# Side-chain replacements in a minibinder against a Bacteroidales phosphatase

The target was a protein-tyrosine phosphatase family protein from Bacteroidales.

Target sequence: MYKPIEYSYQVSRNVFAGEHPLFDIYKSSIKGNIPTLLKFGITVFLDLTQSYEVPEYASFLPSKVQRIPFPIRNCDVPSSIESVIGLFRRLEQLLHEQSHAKLYIHCHGGVGRTGAIVACYYIYFEHLSFDEALDKMRRQYTQSPRSKFMNAPETKRQIEFVRRFAEYNGI

Starting binder: MTEVERSEREFLRFRKLYADQAEDYERMRAEGPAGGYTDAAIEENRERLERLGRQLIRQLAELLELIARQ

The two are predicted to dock like this:
């Protein structure tokens, strides 16, 4: 399957999502899955975790590879719809400027916060409706073994945020 | 990878998720309104932790059953 690490999934041609790169730091090298993600070609990391959740990994990245923090409290939603639109405009610009850019979206487990942002991604970039975006995100999420045990997104608040995002964007 | 090895790996990774979520839940409770958490948000996190705990027990039961068949 075309994906950078085991607990991940393909979102679109050059966009991927999954668990935190350092999820298994205590069972493997201090760099976790960072070398594997870099070898796959990831050039932009969208980090949805708050600073206290998992050790930061930016120091392990080459200068041409960047981490974009967009912290969301666990089991919660972004601060506003406008903040997510601003994020997507920045990502659109980055992906357009770099023909080889590959984006990796993650939170801690790659389920709740990541699933919500991926659903919003489909609404914004692929113009899918609320239902279509959730369906597509969940289909892609099945590439991750975590989908056998956890539904994405995890909370009613996260699902409702995606609905409001779809309404705001008039799809 | 054998069935037992796959089941054990899935259990250990899920145990880590549960432990990390439990720590986050305790922090949310301790901070409360001062941390910007509503009662509803705290309760939703508690419910998630319960679901993860039930799933963790099911995964352990599956692993033990597989080991017993060896």
């Amino acid at each position: 399957m075309y994906k950078p690490i085991e607990y991940s999934y393909q979102v679109s041609r050059n966009v991927f999502a999954g668990e935190h790169p350092l999820f298994d730091i205590y069972k493997s090298s201090i760099k976790g899955n960072i070398p594997t993600l870099l070898k796959f070609g990831i050039t932009v990391f969208l980090d949805l975790t708050q600073s206290y959740e998992v050790p930061e990994y930016a120091s392990f990245l080459p200068s041409k590879v960047q981490r974009i923090p967009f912290p969301i409290r666990n089991c919660d939603v972004p601060s506003s719809i406008e903040s997510v639109i601003g994020l997507f405009r920045r990502l659109e610009q980055l992906l357009h400027e770099q023909s080889h850019a590959k984006l990796y979206i993650h939170c801690h487990g790659g389920v709740g916060r990541t699933g919500a942002i991926v659903a919003c991604y489909y609404i914004y970039f692929e113009h899918l409706s609320f239902d279509e975006a959730l369906d597509k995100m969940r289909r892609q999420y099945t590439q991750s073994p975590r989908s056998k045990f956890m539904n994405a997104p995890e909370t009613k608040r996260q699902i409702e945020f995606v609905r409001r995002f779809a309404e705001y964007n008039g799809i | 990878m054998t069935e037992v090895e796959r089941s054990e790996r899935e259990f250990l990774r899920f145990r880590k998720l549960y432990a990390d979520q439990a720590e986050d839940y305790e922090r949310m409770r301790a901070e409360g309104p001062a941390g910007g958490y509503t009662d509803a948000a705290i309760e939703e996190n508690r419910e998630r932790l319960e679901r993860l705990g039930r799933q963790l027990i099911r995964q352990l039961a599956e692993l033990l059953e597989l080991i017993a068949r060896q």

All structures were modelled, and binding effects were predicted from those models rather than measured.

## Step 1: Glu10Leu + Asn45Ser + Arg51Leu

In the starting binder, Glu10 formed a salt bridge with target Lys148 and lay against Phe149, Asn45 touched target Cys75, and Arg51 grazed target Glu154. With these replacements applied, predicted binding went down sharply. No reliable complex emerged, so the loss could not be traced to one position.

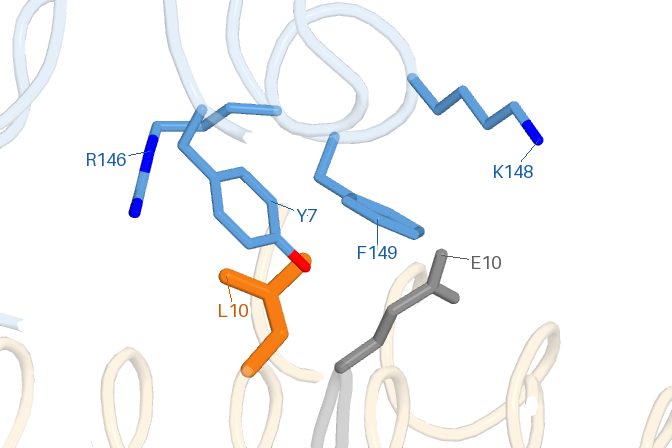
Glu10Leu with target Tyr7, Arg146, Lys148 and Phe149; close-ups show old side chains in gray, new ones in orange and target residues in blue. Each close-up shows one of several predicted models, with close polar atoms joined by dashes; some don't hold up in repeat predictions, and the text doesn't count them.

## Step 2: Glu10Tyr + Gln21Trp + Gln59Val

Binder Gln21 hydrogen-bonded to target Asn74, while Gln59, like Glu10, rested on target Phe149. The variant's predicted affinity decreased greatly, and its placement was uncertain. Bulky rings may have suited these polar contacts poorly.

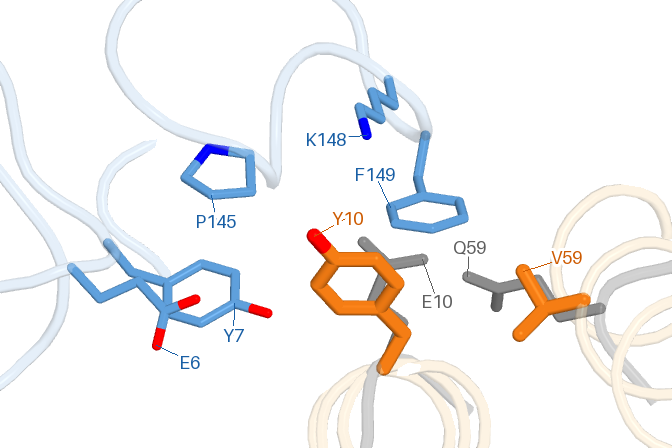
Glu10Tyr and Gln59Val near target Tyr7, Lys148 and Phe149.

## Step 3: Leu12Tyr + Arg13Val + Gln55Lys

Binder Leu12 had no steady partner, and Gln55 touched target Phe149. Arg13 lay against target Tyr7 and Phe23 and paired with Glu19 and Asp24, close to the like-charged Arg146. These replacements seemed to leave modelled affinity far lower. Without a dependable structure, the cause remained open.

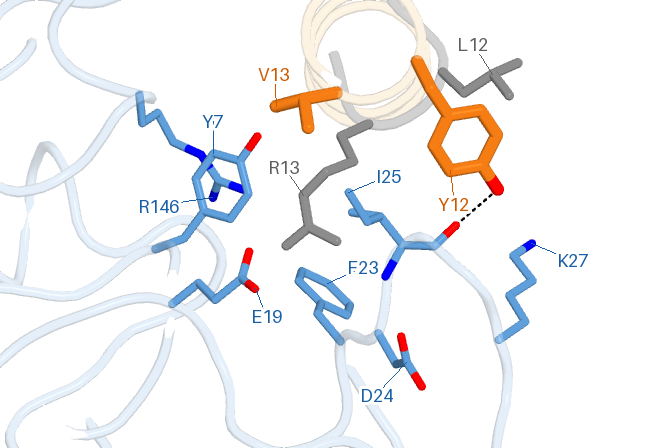
Arg13Val and Leu12Tyr near target Tyr7, Glu19, Phe23 and Asp24.

## Step 4: Arg13Trp + Glu44Asp

Binder Arg13 occupied the same aromatic and charged site, and Glu44, on the second helix, leaned on target Arg157. Were these replacements made, the prediction suggested, binding would be compromised. The binder found no clear position; tryptophan's bulk or aspartate's shorter reach could have been responsible.

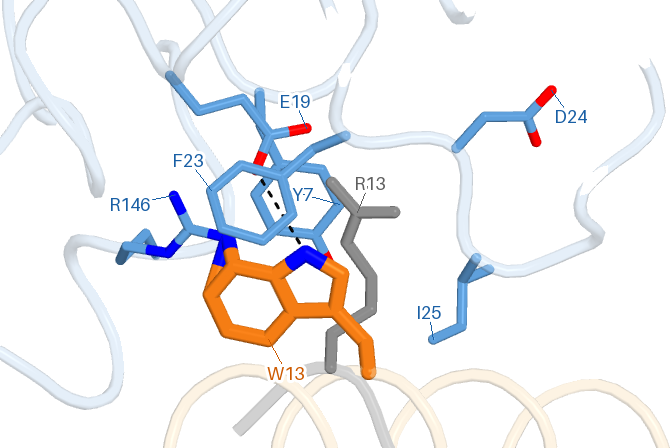
Arg13Trp near target Tyr7, Glu19, Phe23 and Arg146.

## Step 5: Arg9Tyr + Glu10Trp + Phe14Tyr

Binder Arg9 and Glu10 formed salt bridges with target Glu6 and Lys148, respectively, and Phe14 sat against target Phe149 and Met150. Following these replacements, the complex was predicted to be much less stable. Its geometry was unresolved, although giving up those charge pairs and adding a hydroxyl beside apolar residues were plausible costs.

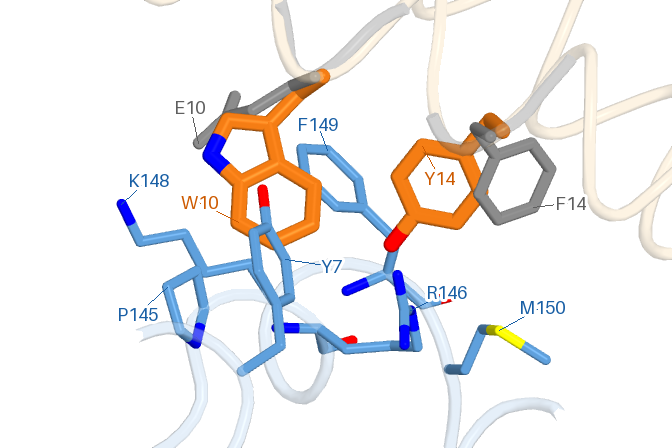
Glu10Trp and Phe14Tyr, overlaid on the earlier design's pose, near target Lys148, Phe149 and Met150.

## Step 6: Arg48Val

Binder Arg48, on the second helix, touched target Cys75 and Glu154 and formed a salt bridge with the latter. With valine in its place, predicted binding went up greatly, and the variant became the running best.

Val48 retained both neighbours without the charge pairing. Elsewhere, binder Arg13 reached target Tyr26, while Arg9 and Glu10 lost their salt bridges. A compact apolar group probably fitted this site better than a long, flexible cation that is costly to strip of water.

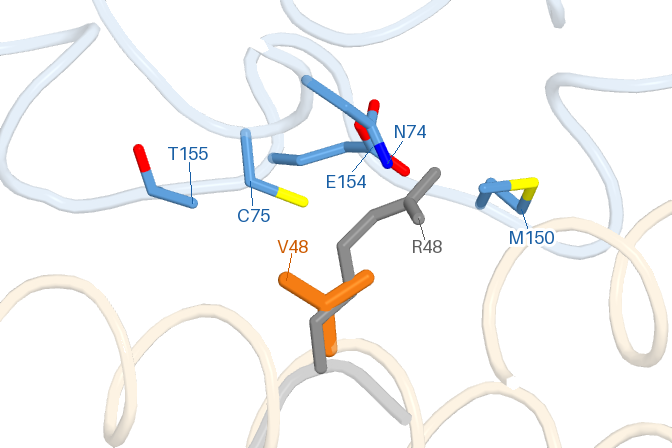
Arg48Val near target Cys75, Met150 and Glu154.

## Step 7: Arg9Ala

In the running best, binder Arg9 rested on target Tyr26. The Arg9Ala variant's computed affinity decreased. Alanine only brushed target Ile25 and Tyr26, and binder Arg13 lost its contacts with target Asp24 and Tyr26. Arginine's length probably helped cover the tyrosine ring.

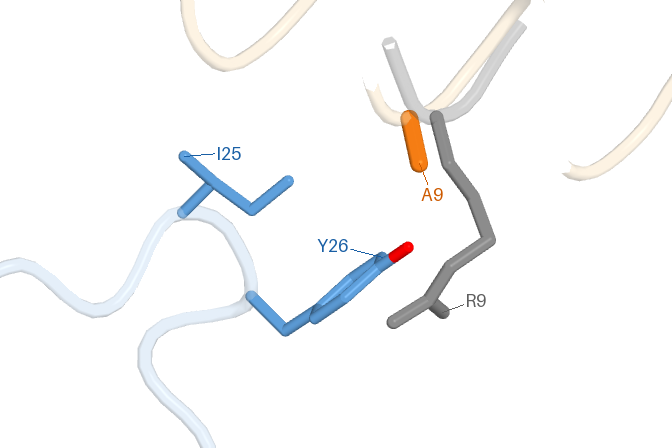
Arg9Ala near target Ile25 and Tyr26.

## Step 8: Glu10Arg + Leu12Met + Gln59Asp

Binder Glu10 now hydrogen-bonded to target Tyr7 near the like-charged Glu6, Leu12 skimmed target Ile25 and Tyr26, and Gln59 touched target Phe149. The replacements appeared to leave predicted affinity much lower.

Arg10 reached target Phe149 and Met12 met Tyr26, but Asp59 lost contact, and binder Glu44 lost a salt bridge to target Arg157. A short carboxylate was probably a poor partner for the phenylalanine ring.

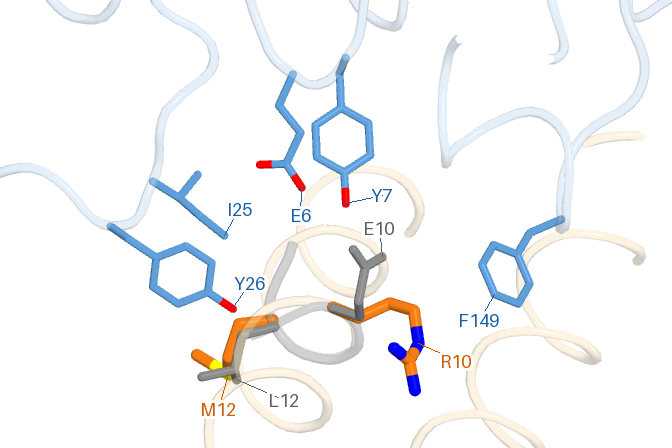
Glu10Arg and Leu12Met near target Glu6, Tyr7, Tyr26 and Phe149.

## Step 9: Asp24Arg + Val48Thr + Gln59Phe

Binder Asp24 hydrogen-bonded to target Asn74, Val48 adjoined target Cys75 and Glu154, and Gln59 met target Phe149. With these replacements, modelled binding would probably be severely compromised. No trustworthy arrangement was found; the charge reversal, added hydroxyl or larger ring might each have contributed.

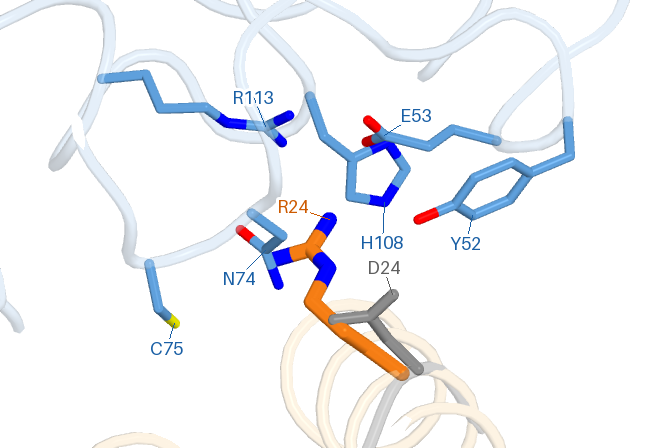
Asp24Arg, overlaid on the earlier design's pose, near target Glu53, Asn74 and Arg113.

## Step 10: Met28Asn + Ile42Met + Gln59Met

Binder Met28 and Ile42 had no consistent partners, whereas Gln59 lay on target Phe149. Following these replacements, the modelled complex was more stable, and all were carried into the running best.

Met59 stayed on target Phe149, Asn28 grazed target Tyr52, and Met42 remained out of contact. Binder Glu10 regained target Lys148 and Tyr37 bonded to the target Asn74 backbone, although Glu44 lost its salt bridge. Flexible, apolar methionine plausibly suited the ring, but its contribution was not isolated.

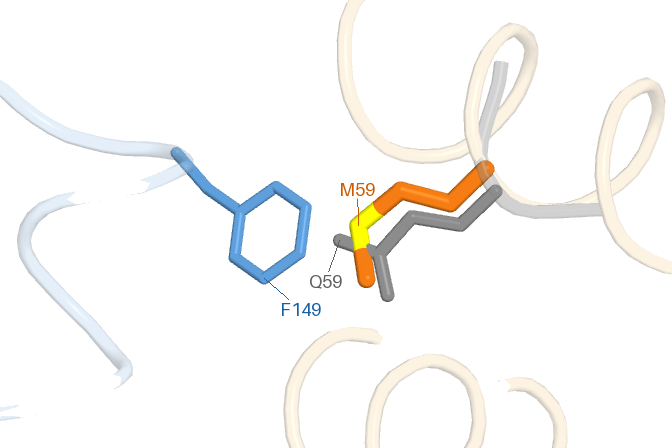
Gln59Met beside target Phe149.

## Step 11: Leu12Asp + Leu17Tyr + Asn28Lys

Binder Leu17 nestled against target Phe23, Arg146 and Met150. Leu12 lightly touched target Ile25 and Tyr26, as Asn28 did Tyr52. When these replacements were applied, predicted binding went down.

Asp12, Tyr17 and Lys28 hydrogen-bonded to target Tyr26, Glu154 and the Asn74 backbone, respectively. However, binder Glu10, Phe14 and Lys16 lost their contacts with target Lys148, Phe149 and Phe23. The new bonds apparently did not repay the disturbance.

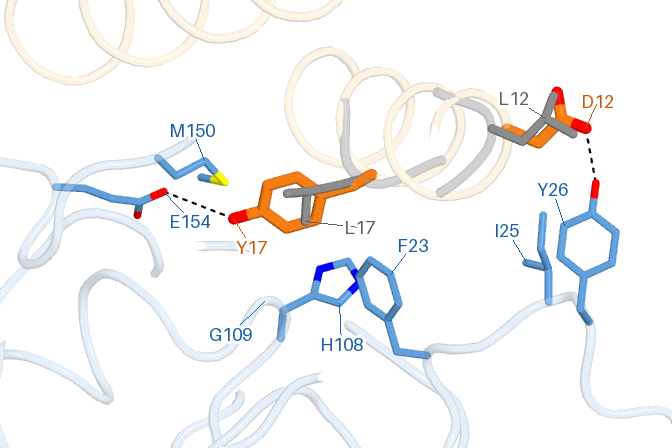
Leu17Tyr and Leu12Asp near target Phe23, Tyr26, Met150 and Glu154.

## Step 12: Glu10Pro + Arg27Val

Binder Glu10 engaged target Lys148 and Phe149, and Arg27 lay along target Tyr52. This variant's predicted affinity decreased. Pro10 merely brushed target Tyr7, and Val27 had no lasting contact. Both were probably too short, and proline may also have strained the first helix.

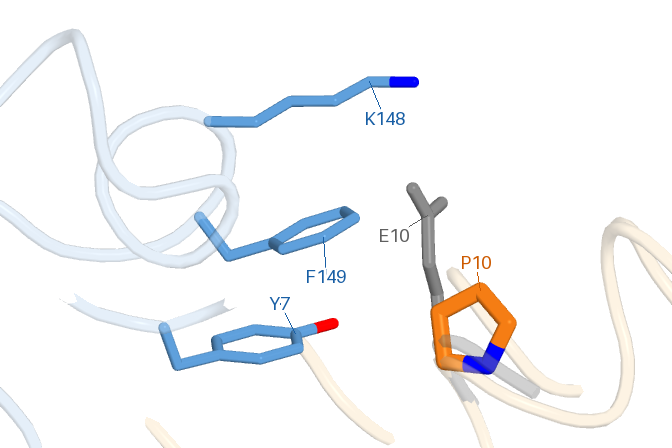
Glu10Pro near target Tyr7, Lys148 and Phe149.

## Step 13: Arg13Ile + Asn45Phe

Binder Arg13 touched target Tyr7, Phe23 and Ile25 and paired with Glu19, still near Arg146. Asn45 adjoined target Cys75. These replacements seemed to leave computed affinity higher, and the pair entered the running best.

Ile13 settled against target Tyr7, Ile25 and Tyr26, and Phe45 covered target Asn74 and Cys75. Binder Asn28 also bonded to target Tyr52, and Ala41 met target Arg157. Better apolar packing and relief of repulsion from Arg146 may have helped. Valine and tryptophan at position 13 had appeared in losing combinations, so removing the charge was no guarantee, and Phe45 may have supplied the gain.

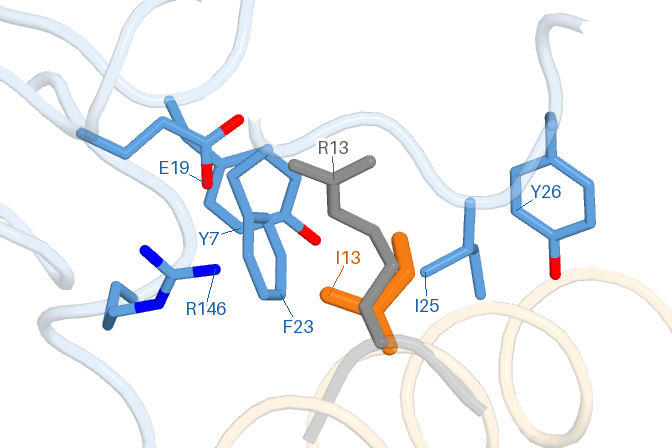
Arg13Ile near target Tyr7, Ile25, Tyr26 and Arg146.

## Step 14: Glu10Asp + Glu44Arg

Binder Glu10 paired with target Lys148. Glu44 lay along target Thr155, Lys156 and Arg157, accepting backbone hydrogen bonds and forming a salt bridge with Arg157. If these replacements were made, binding would be expected to suffer greatly.

Asp10 touched target Phe149 but lost the salt bridge, and Arg44 put a positive charge beside target Arg157. Repulsion and the lost backbone bonds offered the likeliest explanation.

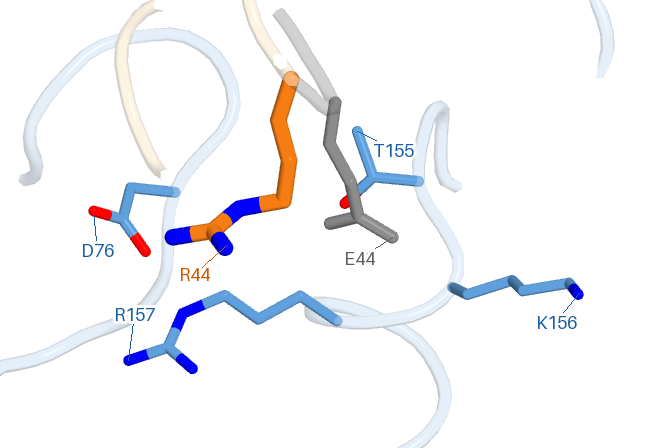
Glu44Arg near target Thr155, Lys156 and Arg157.

## Step 15: Arg6Glu

Binder Arg6, early in the first helix, had no persistent target contact. Following Arg6Glu, the predicted complex was about equally stable, and the running best was retained. The glutamate also found no partner, suggesting that charge mattered little here, although binder Arg9 and Ile13 slipped from target Tyr26.

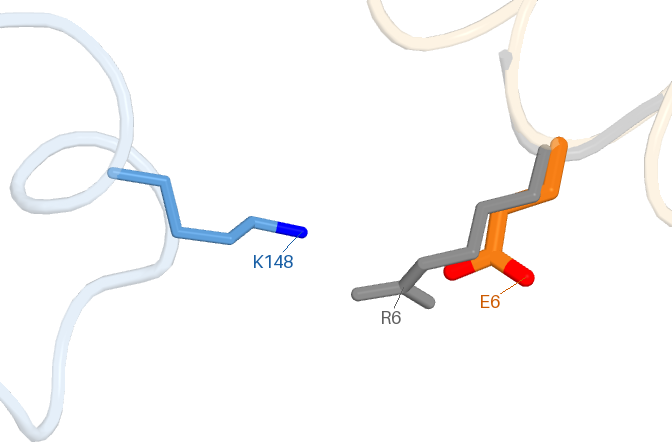
Arg6Glu with target Lys148.

## Step 16: Ala41Trp

Binder Ala41, on the second helix, sat against target Arg157. With tryptophan introduced, predicted binding went down. Trp41 reached target Arg73, Asp76 and the Asn74 backbone, but binder Tyr37 lost its hold on Arg73 and Asn74. The large ring seemingly displaced an existing partner.

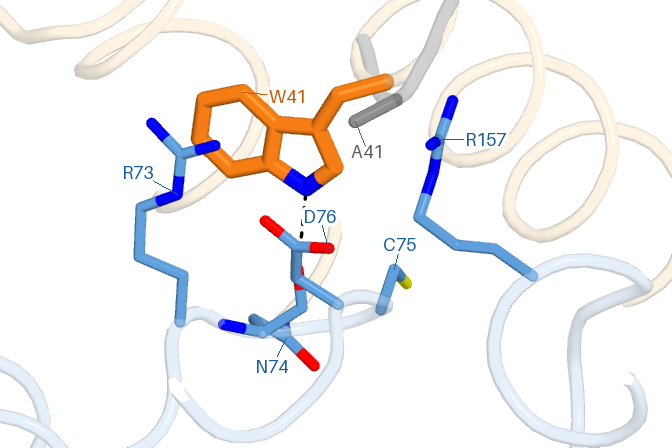
Ala41Trp near target Arg73, Asn74, Asp76 and Arg157.

## Step 17: Arg9Gly + Glu10Met + Arg51Pro

Binder Arg9 contacted target Glu6 and Tyr26, Glu10 engaged target Lys148 and Phe149, and Arg51 bonded to the target Glu154 backbone. The variant's modelled affinity decreased steeply, with no credible bound structure. Besides removing polar contacts, the replacements may have destabilised both helices through glycine and proline.

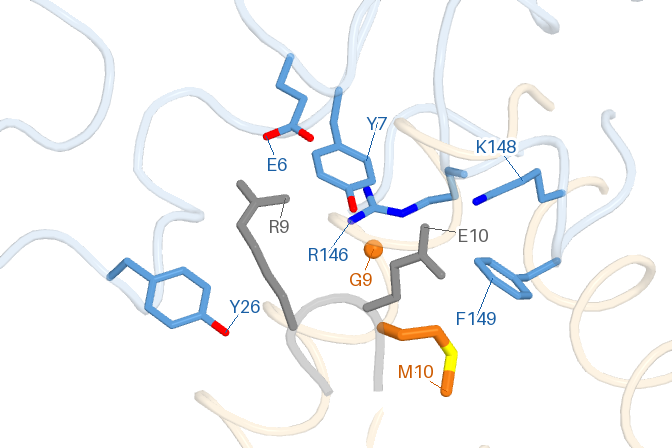
Arg9Gly and Glu10Met, overlaid on the earlier design's pose, near target Glu6, Tyr26 and Lys148.

## The final design

The best design came from step 13 and carried Arg13Ile + Met28Asn + Ile42Met + Asn45Phe + Arg48Val + Gln59Met. Its interface was modelled with confidence, and its predicted binding far exceeded that of the starting binder.

Final sequence: MTEVERSEREFLIFRKLYADQAEDYERNRAEGPAGGYTDAAMEEFREVLERLGRQLIRMLAELLELIARQ

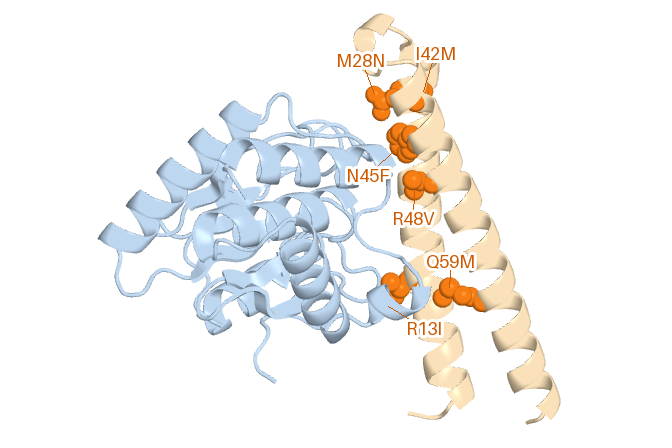
The final complex, with the target pale blue, the binder pale orange and side chains differing from the start as orange spheres.

## What the predictions favored

The predictions favored apolar side chains of fitting size. The clearest case was binder Val48 against target Cys75 and Glu154. Ile13 by target Tyr7, Ile25 and Tyr26, Phe45 over target Asn74 and Cys75, and Met59 on target Phe149 were supported only in combination. Binder Phe14 and Leu17 continued to cover target Met150.

Around this packing, the models favored glutamates at binder positions 10 and 44, facing target Lys148 and Arg157, although neither was replaced alone. They also favored long side chains at positions 9 and 27 to reach target Tyr26 and Tyr52. Polar Asp20, Gln21 and Asp24 on the binder supplied hydrogen bonds to target His108 and Asn74, and a small residue at position 41 left room for binder Tyr37.

The results argued against a positive charge facing target Arg157, helix-breaking residues, and bulky additions that gained contacts by displacing others.